# Reshaping a helical minibinder against amicyanin

The starting design was a 73-residue helical minibinder that laid its first two helices across a patch of loops on its target, the copper protein amicyanin.

Target sequence: MPIRSKIRTGGALAFCLVLLASPSLGAGPRVHRIGIDNLAFGPAPAGLHVNDIVEWTNSDILEHTATATDGSFDVDLPAGATGQTILKRAGSVSYVCRFHPGMKGRLEVAP

Starting binder: DNVNAHFKSIKKSAERMIKKRPSLSEFENFLNKLYKMGLKYAEMIGVDKKKYSKKLKKILKKYYKKYLKKMKQ

Predicted starting complex, target first:
């Protein structure tokens, strides 16, 4: 019979750093940026949630739009302009530029 | 269809730039950038670059003349 010592950890509670960061009270909706440059939308940001804001920035000298294919947003973006979209619904949202339908992107919005 | 939508964006962008009353060198540089972006778009959508660039140059020449006329006022 092997002798096994059961280790008594002294009563120090390793307190859990299950500090799962909960966003605290007073944090407004998060703002996520999507740039437009060289006839392309930048990468869609991760971690989008309902009520978050997408800020579109057109760095091209051409006018663009950010237009949801389901009609939920349509933002005009003259050269150098910014615009905003509030994300009102969870799910996948595809978008294009109305002047350049080959310019595409997709948002993945969590509840 | 895609070509016409793109030319609409070019025309709107040129109209806005003329309203800013840029210097001649600034406006020429702007038109050169529009030409390069137009060629990039033509490549993206697979149109004949030669035929497309001919149409694009006519549009840009029109706005160059419009700029010169406006600056004389």
């Amino acid at each position: 019979m092997p002798i096994r010592s059961k280790i008594r950890t002294g009563g120090a509670l390793a307190f859990c750093l299950v500090l799962l960061a909960s966003p605290s009270l007073g944090a407004g909706p998060r703002v996520h940026r999507i740039g437009i440059d060289n006839l392309a939308f930048g990468p869609a940001p991760a971690g989008l949630h309902v009520n978050d804001i997408v800020e579109w920035t057109n760095s091209d000298i051409l006018e663009h739009t950010a237009t949801a294919t389901d009609g939920s947003f349509d933002v005009d973006l003259p050269a150098g302009a910014t615009g905003q979209t509030i994300l009102k619904r969870a799910g996948s949202v595809s978008y294009v530029c109305r002047f350049h339908p080959g310019m595409k992107g997709r948002l993945e919005v969590a509840p | 269809d895609n070509v016409n939508a793109h030319f609409k964006s070019i025309k709107k962008s040129a109209e806005r730039m003329i309203k800013k009353r840029p210097s001649l060198s600034e406006f020429e540089n702007f038109l050169n950038k529009l030409y390069k972006m137009g060629l990039k778009y033509a490549e993206m959508i697979g149109v004949d670059k030669k035929k497309y660039s001919k149409k694009l140059k006519k549009i840009l020449k029109k706005y160059y003349k419009k700029y010169l006329k406006k600056m004389k006022q």

Helix 1 ran along target residues L62, E63 and F99 to P101. Binder H6 formed a backbone hydrogen bond with target F99, while binder S9 and S13 hydrogen-bonded to the backbone of target E63, and binder R16 paired with that glutamate's charge. Helix 2 covered target N38, L39 and D60 to L62.

Every structure here, and every gain, loss or tie, is a computational estimate rather than a measurement. Each mutant was made from the running best, initially the starting design, and compared with it.

## 1. F30Y

With F30Y, the predicted interaction with the target was essentially unaffected, and the change was not kept. The helix 2 phenylalanine had rested against target I61, whereas tyrosine hydrogen-bonded to that residue's backbone, apparently an even trade.

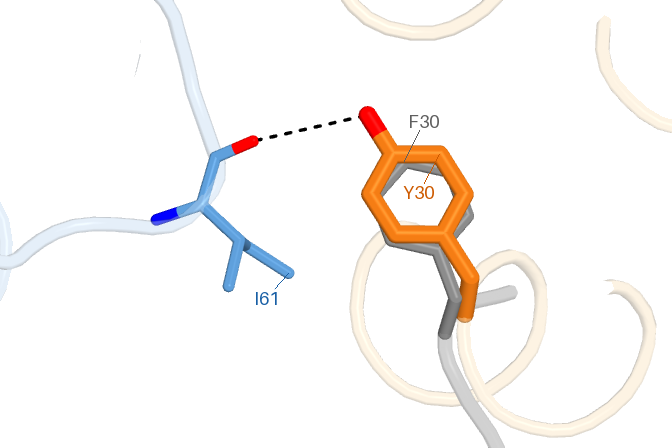
F30Y beside target I61, with the old side chain gray, the new one orange and the target blue. These views use one predicted model apiece and draw its polar contacts as dashes; the text follows the consensus of the predictions, so the two can differ.

## 2. I10V

The I10V mutant outperformed the running best in predicted binding and replaced it. Valine, one carbon smaller, still touched target L62 from helix 1, and binder H6 now reached L62 too. Less bulk may have let the helix settle more comfortably.

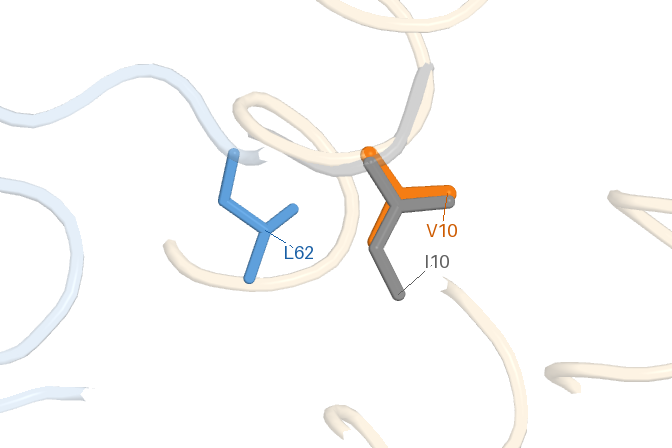
I10V beside target L62.

## 3. Y41Q

Once Y41Q was made, the modelled interaction was undermined, so tyrosine stayed. Its ring had spanned target L39 and H100 from helix 2, but glutamine reached only H100. A polar amide may be a poor neighbour for the greasy leucine.

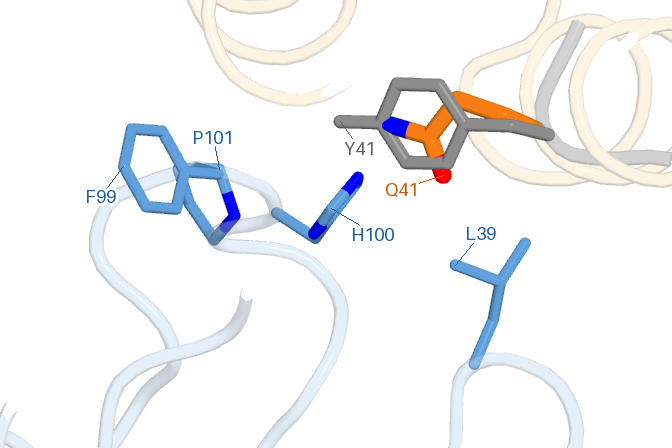
Y41Q with target L39, F99, H100 and P101.

## 4. A5M

The A5M mutant's predicted affinity held level, leaving the running best in place. Methionine kept alanine's helix 1 contact with target F99 and extended to P101, but the extra reach brought no evident benefit.

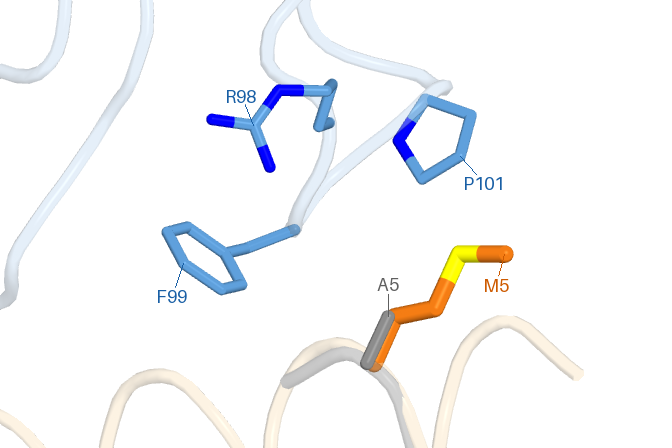
A5M with target R98, F99 and P101.

## 5. Y41A

Under Y41A, the computed interaction was about the same, and tyrosine was retained. Alanine only grazed target L39 and lost H100, while binder K33 let go of target I61. The ring thus seemed dispensable, suggesting that glutamine's penalty came from what it introduced.

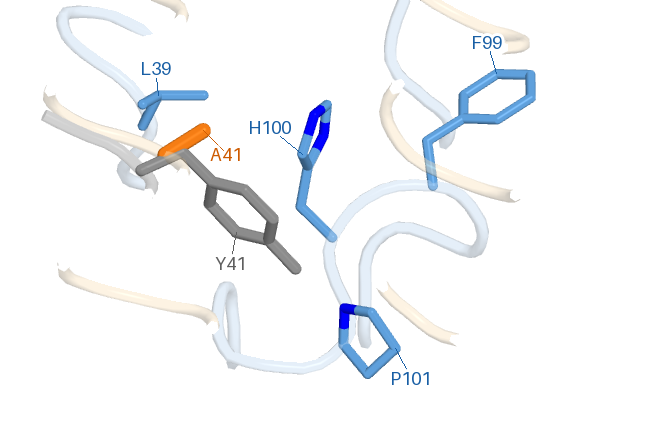
Y41A with target L39, F99, H100 and P101.

## 6. N2D, S9L and K12R

The mutant combining N2D, S9L and K12R on helix 1 fell far below the running best in predicted binding and was dropped. Binder D2 still touched target P101, and R12 kept lysine's salt bridge to target E63 but left F99. Leucine, having no hydroxyl, lost serine's hydrogen bond to the E63 backbone.

Despite new contacts elsewhere, target F99 also lost its contact with binder A5 and its backbone bond to binder H6. Leucine may have displaced the helix, though its effect was not isolated.

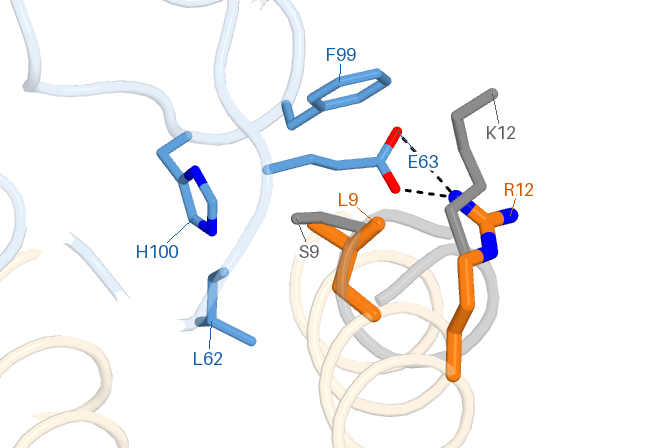
S9L and K12R with target L62, E63, F99 and H100.

## 7. V10Y

Once V10Y was introduced, the predicted interaction weakened sharply, so valine stayed. Tyrosine still met target L62, but binder H6 no longer did, and binder S13 gained a hydrogen bond to the target I61 backbone. The large ring probably crowded helix 1 into a poorer position.

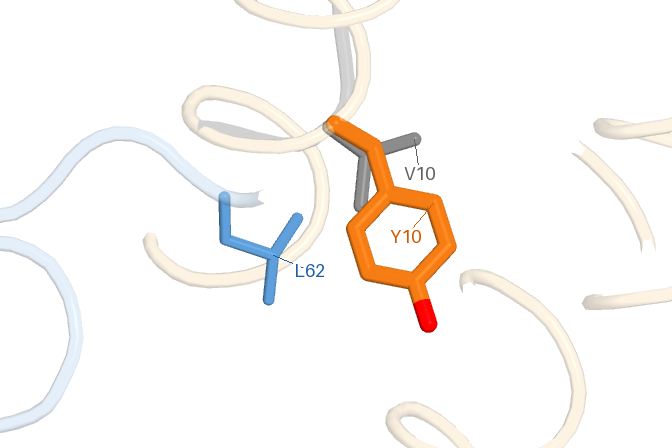
V10Y beside target L62.

## 8. K40D

The K40D mutant's computed affinity decreased, and it was set aside. The long helix 2 lysine had lain against target N38 and L39, whereas aspartate found no lasting partner. Shorter reach is a plausible cause, although the reversed charge could also matter.

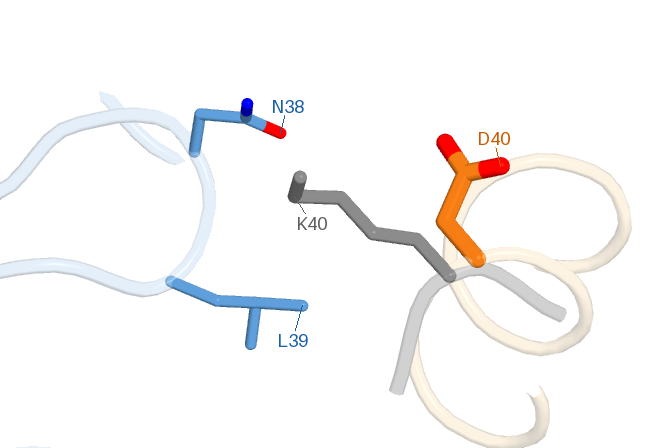
K40D with target N38 and L39.

## 9. N2M, L34M and M37Y

With N2M, L34M and M37Y together, the modelled interaction was disfavoured, and none was kept. Binder M2 only brushed target P101 and F99, while M34 preserved leucine's contacts with target I61 and L62. Binder Y37 gave up target I61 but gained N38 and a hydrogen bond to D60. The loss could not be assigned to any one change.

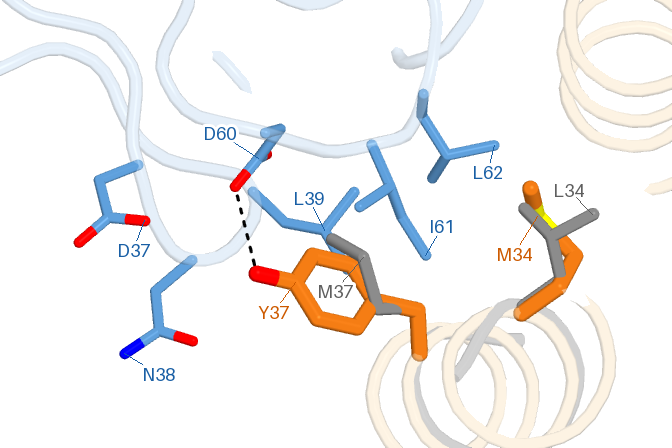
M37Y and L34M with target D37 to L39 and D60 to L62.

## 10. H6A

The H6A mutant surpassed the running best in predicted binding, and the change was carried forward alongside I10V. Alanine gave up histidine's contacts with target L62 and H100, including the hydrogen bond to H100, yet kept the backbone bond to F99. Lost contacts do not explain a gain, but perhaps the ring cost more to accommodate than it contributed.

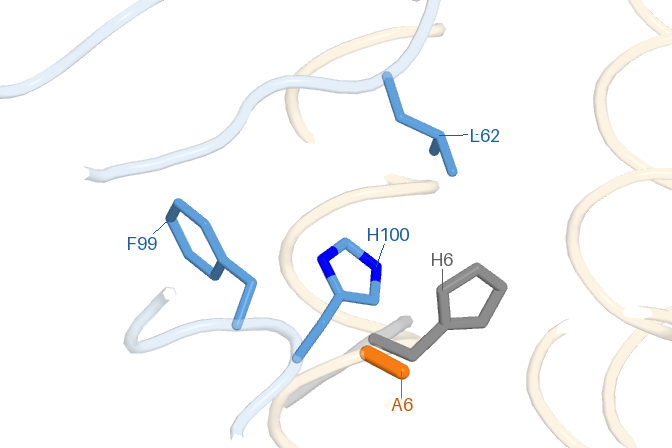
H6A with target L62, F99 and H100.

## 11. Y64F

After Y64F, the computed interaction was preserved, and the running best stood. Neither ring made sustained contact with the target from this helix 3 position, which fits the hydroxyl mattering little.

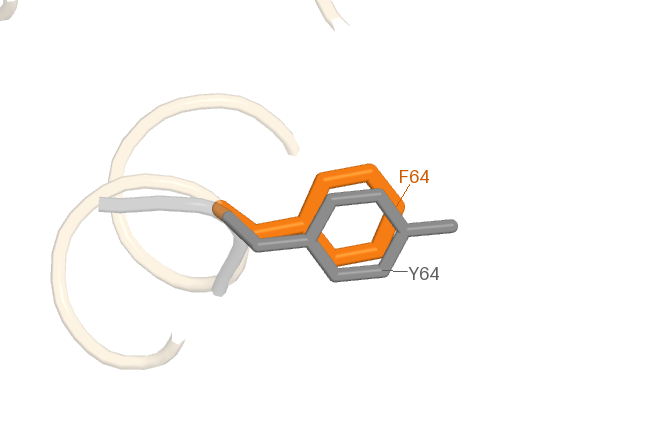
Y64F, with no target residue near enough to draw.

## 12. S13L

The S13L mutant's predicted affinity dropped steeply, so serine stayed. It had nestled against target L62 and hydrogen-bonded to the E63 backbone from helix 1. The mutant yielded no reliable bound arrangement, so any explanation is tentative, but leucine's side chain cannot make that bond and needs much more room.

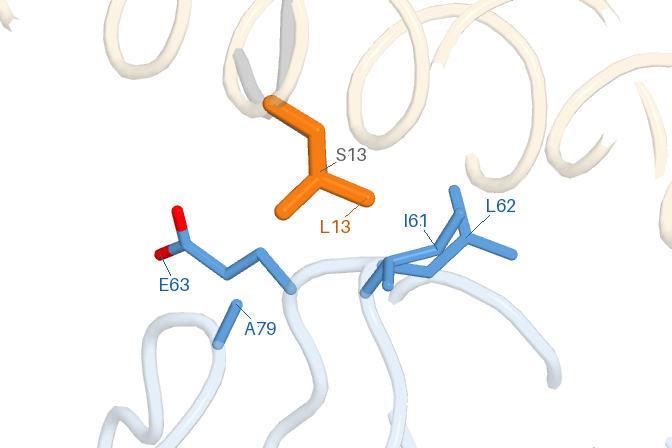
S13L laid onto the earlier design's pose, with target I61, L62, E63 and A79.

## 13. A5I, K40F and M44F

Under A5I, K40F and M44F, the predicted interaction was less favourable, and the set was discarded. Binder I5 still met target F99. On helix 2, F40 kept target L39 but lost N38, and F44 touched target G102 instead of L39. Rigid rings may follow this loop less well than flexible chains, though none of these changes was tested alone.

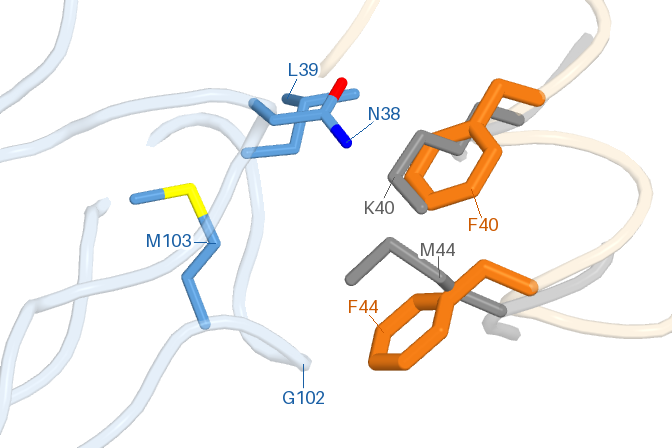
K40F and M44F with target N38, L39, G102 and M103.

## 14. K33R

The K33R mutant paralleled the running best in modelled binding and was not adopted. Lysine and arginine, both long and positively charged, each leaned on target I61 from helix 2.

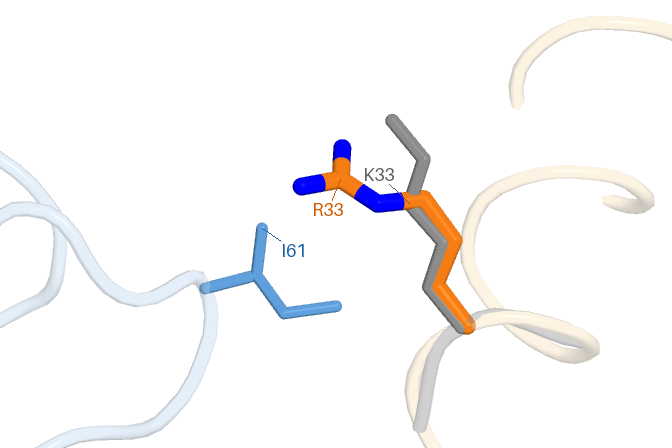
K33R beside target I61.

## 15. K8R, V10I and K33E

Once K8R, V10I and K33E were made, the predicted interaction stayed much as before, and the running best remained. Binder R8 kept lysine's contact with target F99. Isoleucine met target L62 more fully than valine, which by now only skimmed it, while binder E33 nearly lost target I61. Either isoleucine's earlier disadvantage had faded after H6A, or the accompanying changes may have masked it.

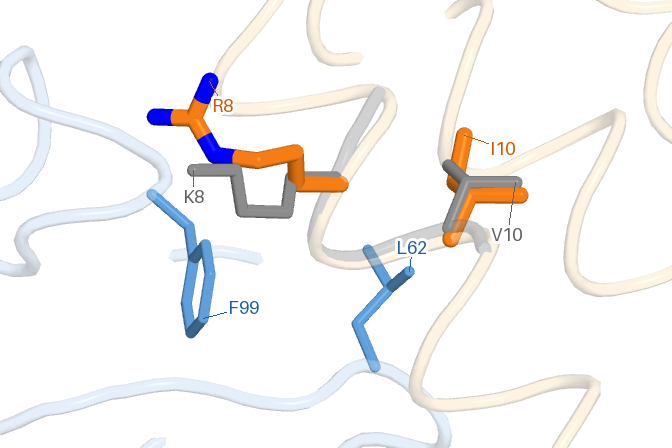
K8R and V10I with target L62 and F99.

## 16. K12R

With K12R alone, computed affinity was maintained, so the running best kept lysine. Arginine preserved the helix 1 contacts with target E63 and F99 and added a salt bridge to E63, which lysine lacked in this design. Surface charge pairs often gain little because water competes for both partners.

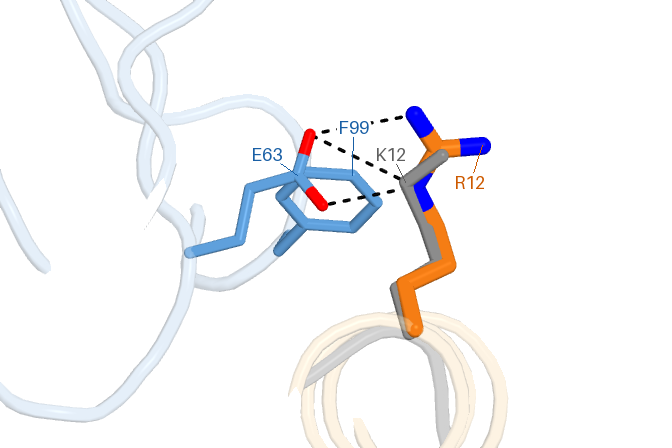
K12R with target E63 and F99.

## 17. A6V

Under A6V, the modelled interaction was disfavoured, and alanine stayed. Valine retained the backbone bond to target F99 and added contact with H100. Both histidine and valine had now touched H100 and fared worse than alanine, suggesting that this spot suits a small side chain.

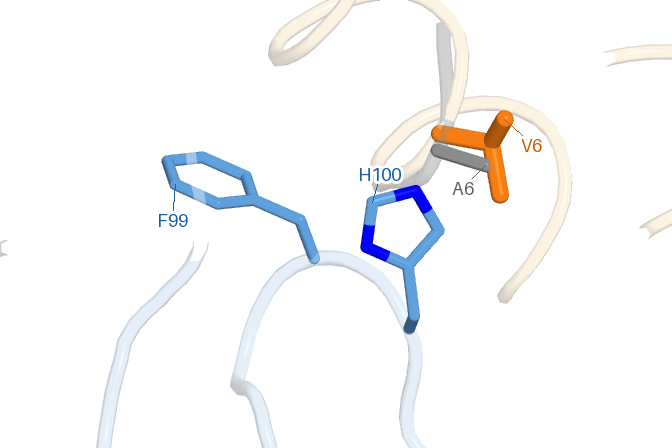
A6V with target F99 and H100.

## 18. K8E, K12R and L34A

The mutant carrying K8E, K12R and L34A beat the running best in predicted binding, and all three changes were kept. Binder E8 still lay against target F99, and R12 added its salt bridge to target E63. On helix 2, A34 scarcely reached target I61 and L62, which leucine had covered, and binder M37 lost I61.

K12R alone had been neutral, so the gain presumably involved the other changes or the combination. The contacts offered no clear explanation.

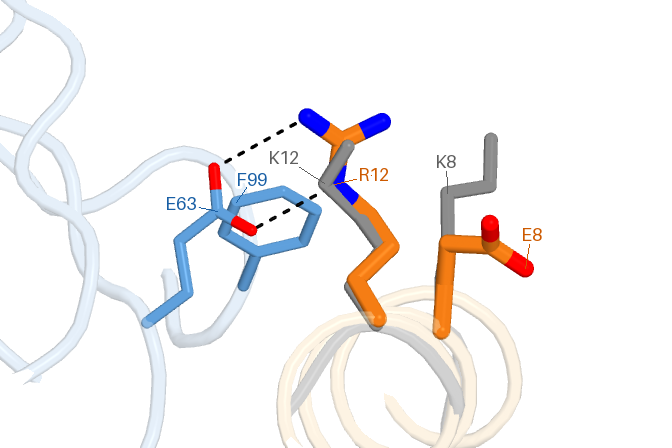
K12R and K8E with target E63 and F99.

## The overall best design

The best design carried H6A, K8E, I10V, K12R and L34A. Its predicted binding was far better than the starting design's, and its interface was modelled with confidence.

Final binder: DNVNAAFESVKRSAERMIKKRPSLSEFENFLNKAYKMGLKYAEMIGVDKKKYSKKLKKILKKYYKKYLKKMKQ

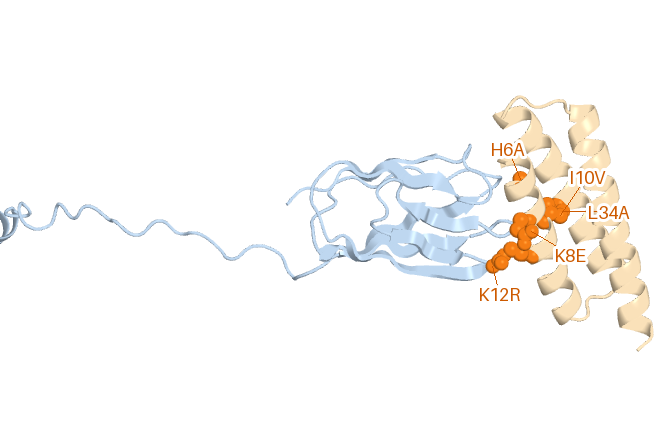
The final complex, with the target pale blue, the binder pale orange and side chains that differ from the start as orange spheres.

## What amicyanin wants from a binder

The predictions favoured small side chains where helix 1 met target L62, E63, F99 and H100. That meant alanine at binder position 6, with its backbone bonded to target F99, valine at 10, and serines at 9 and 13 to hydrogen-bond with the target E63 backbone. The evidence was more direct for binder S13, since S9 changed only in combination. Around these, binder A5, E8 and R12 flanked target F99, and binder R12 and R16 supplied positive charge to target E63.

On helix 2, the favoured design covered target I61 with binder F30 and K33, and met target L39 with binder Y41 and the long, flexible M37, K40 and M44. Position 41 also accepted alanine, and position 34 did not need bulk in the final combination.

Above all, the predictions argued against tyrosine at binder position 10 and leucine at 13, followed by histidine or valine at 6, aspartate at 40 and glutamine at 41. Extra contacts often brought nothing, whereas every predicted improvement included making a side chain smaller.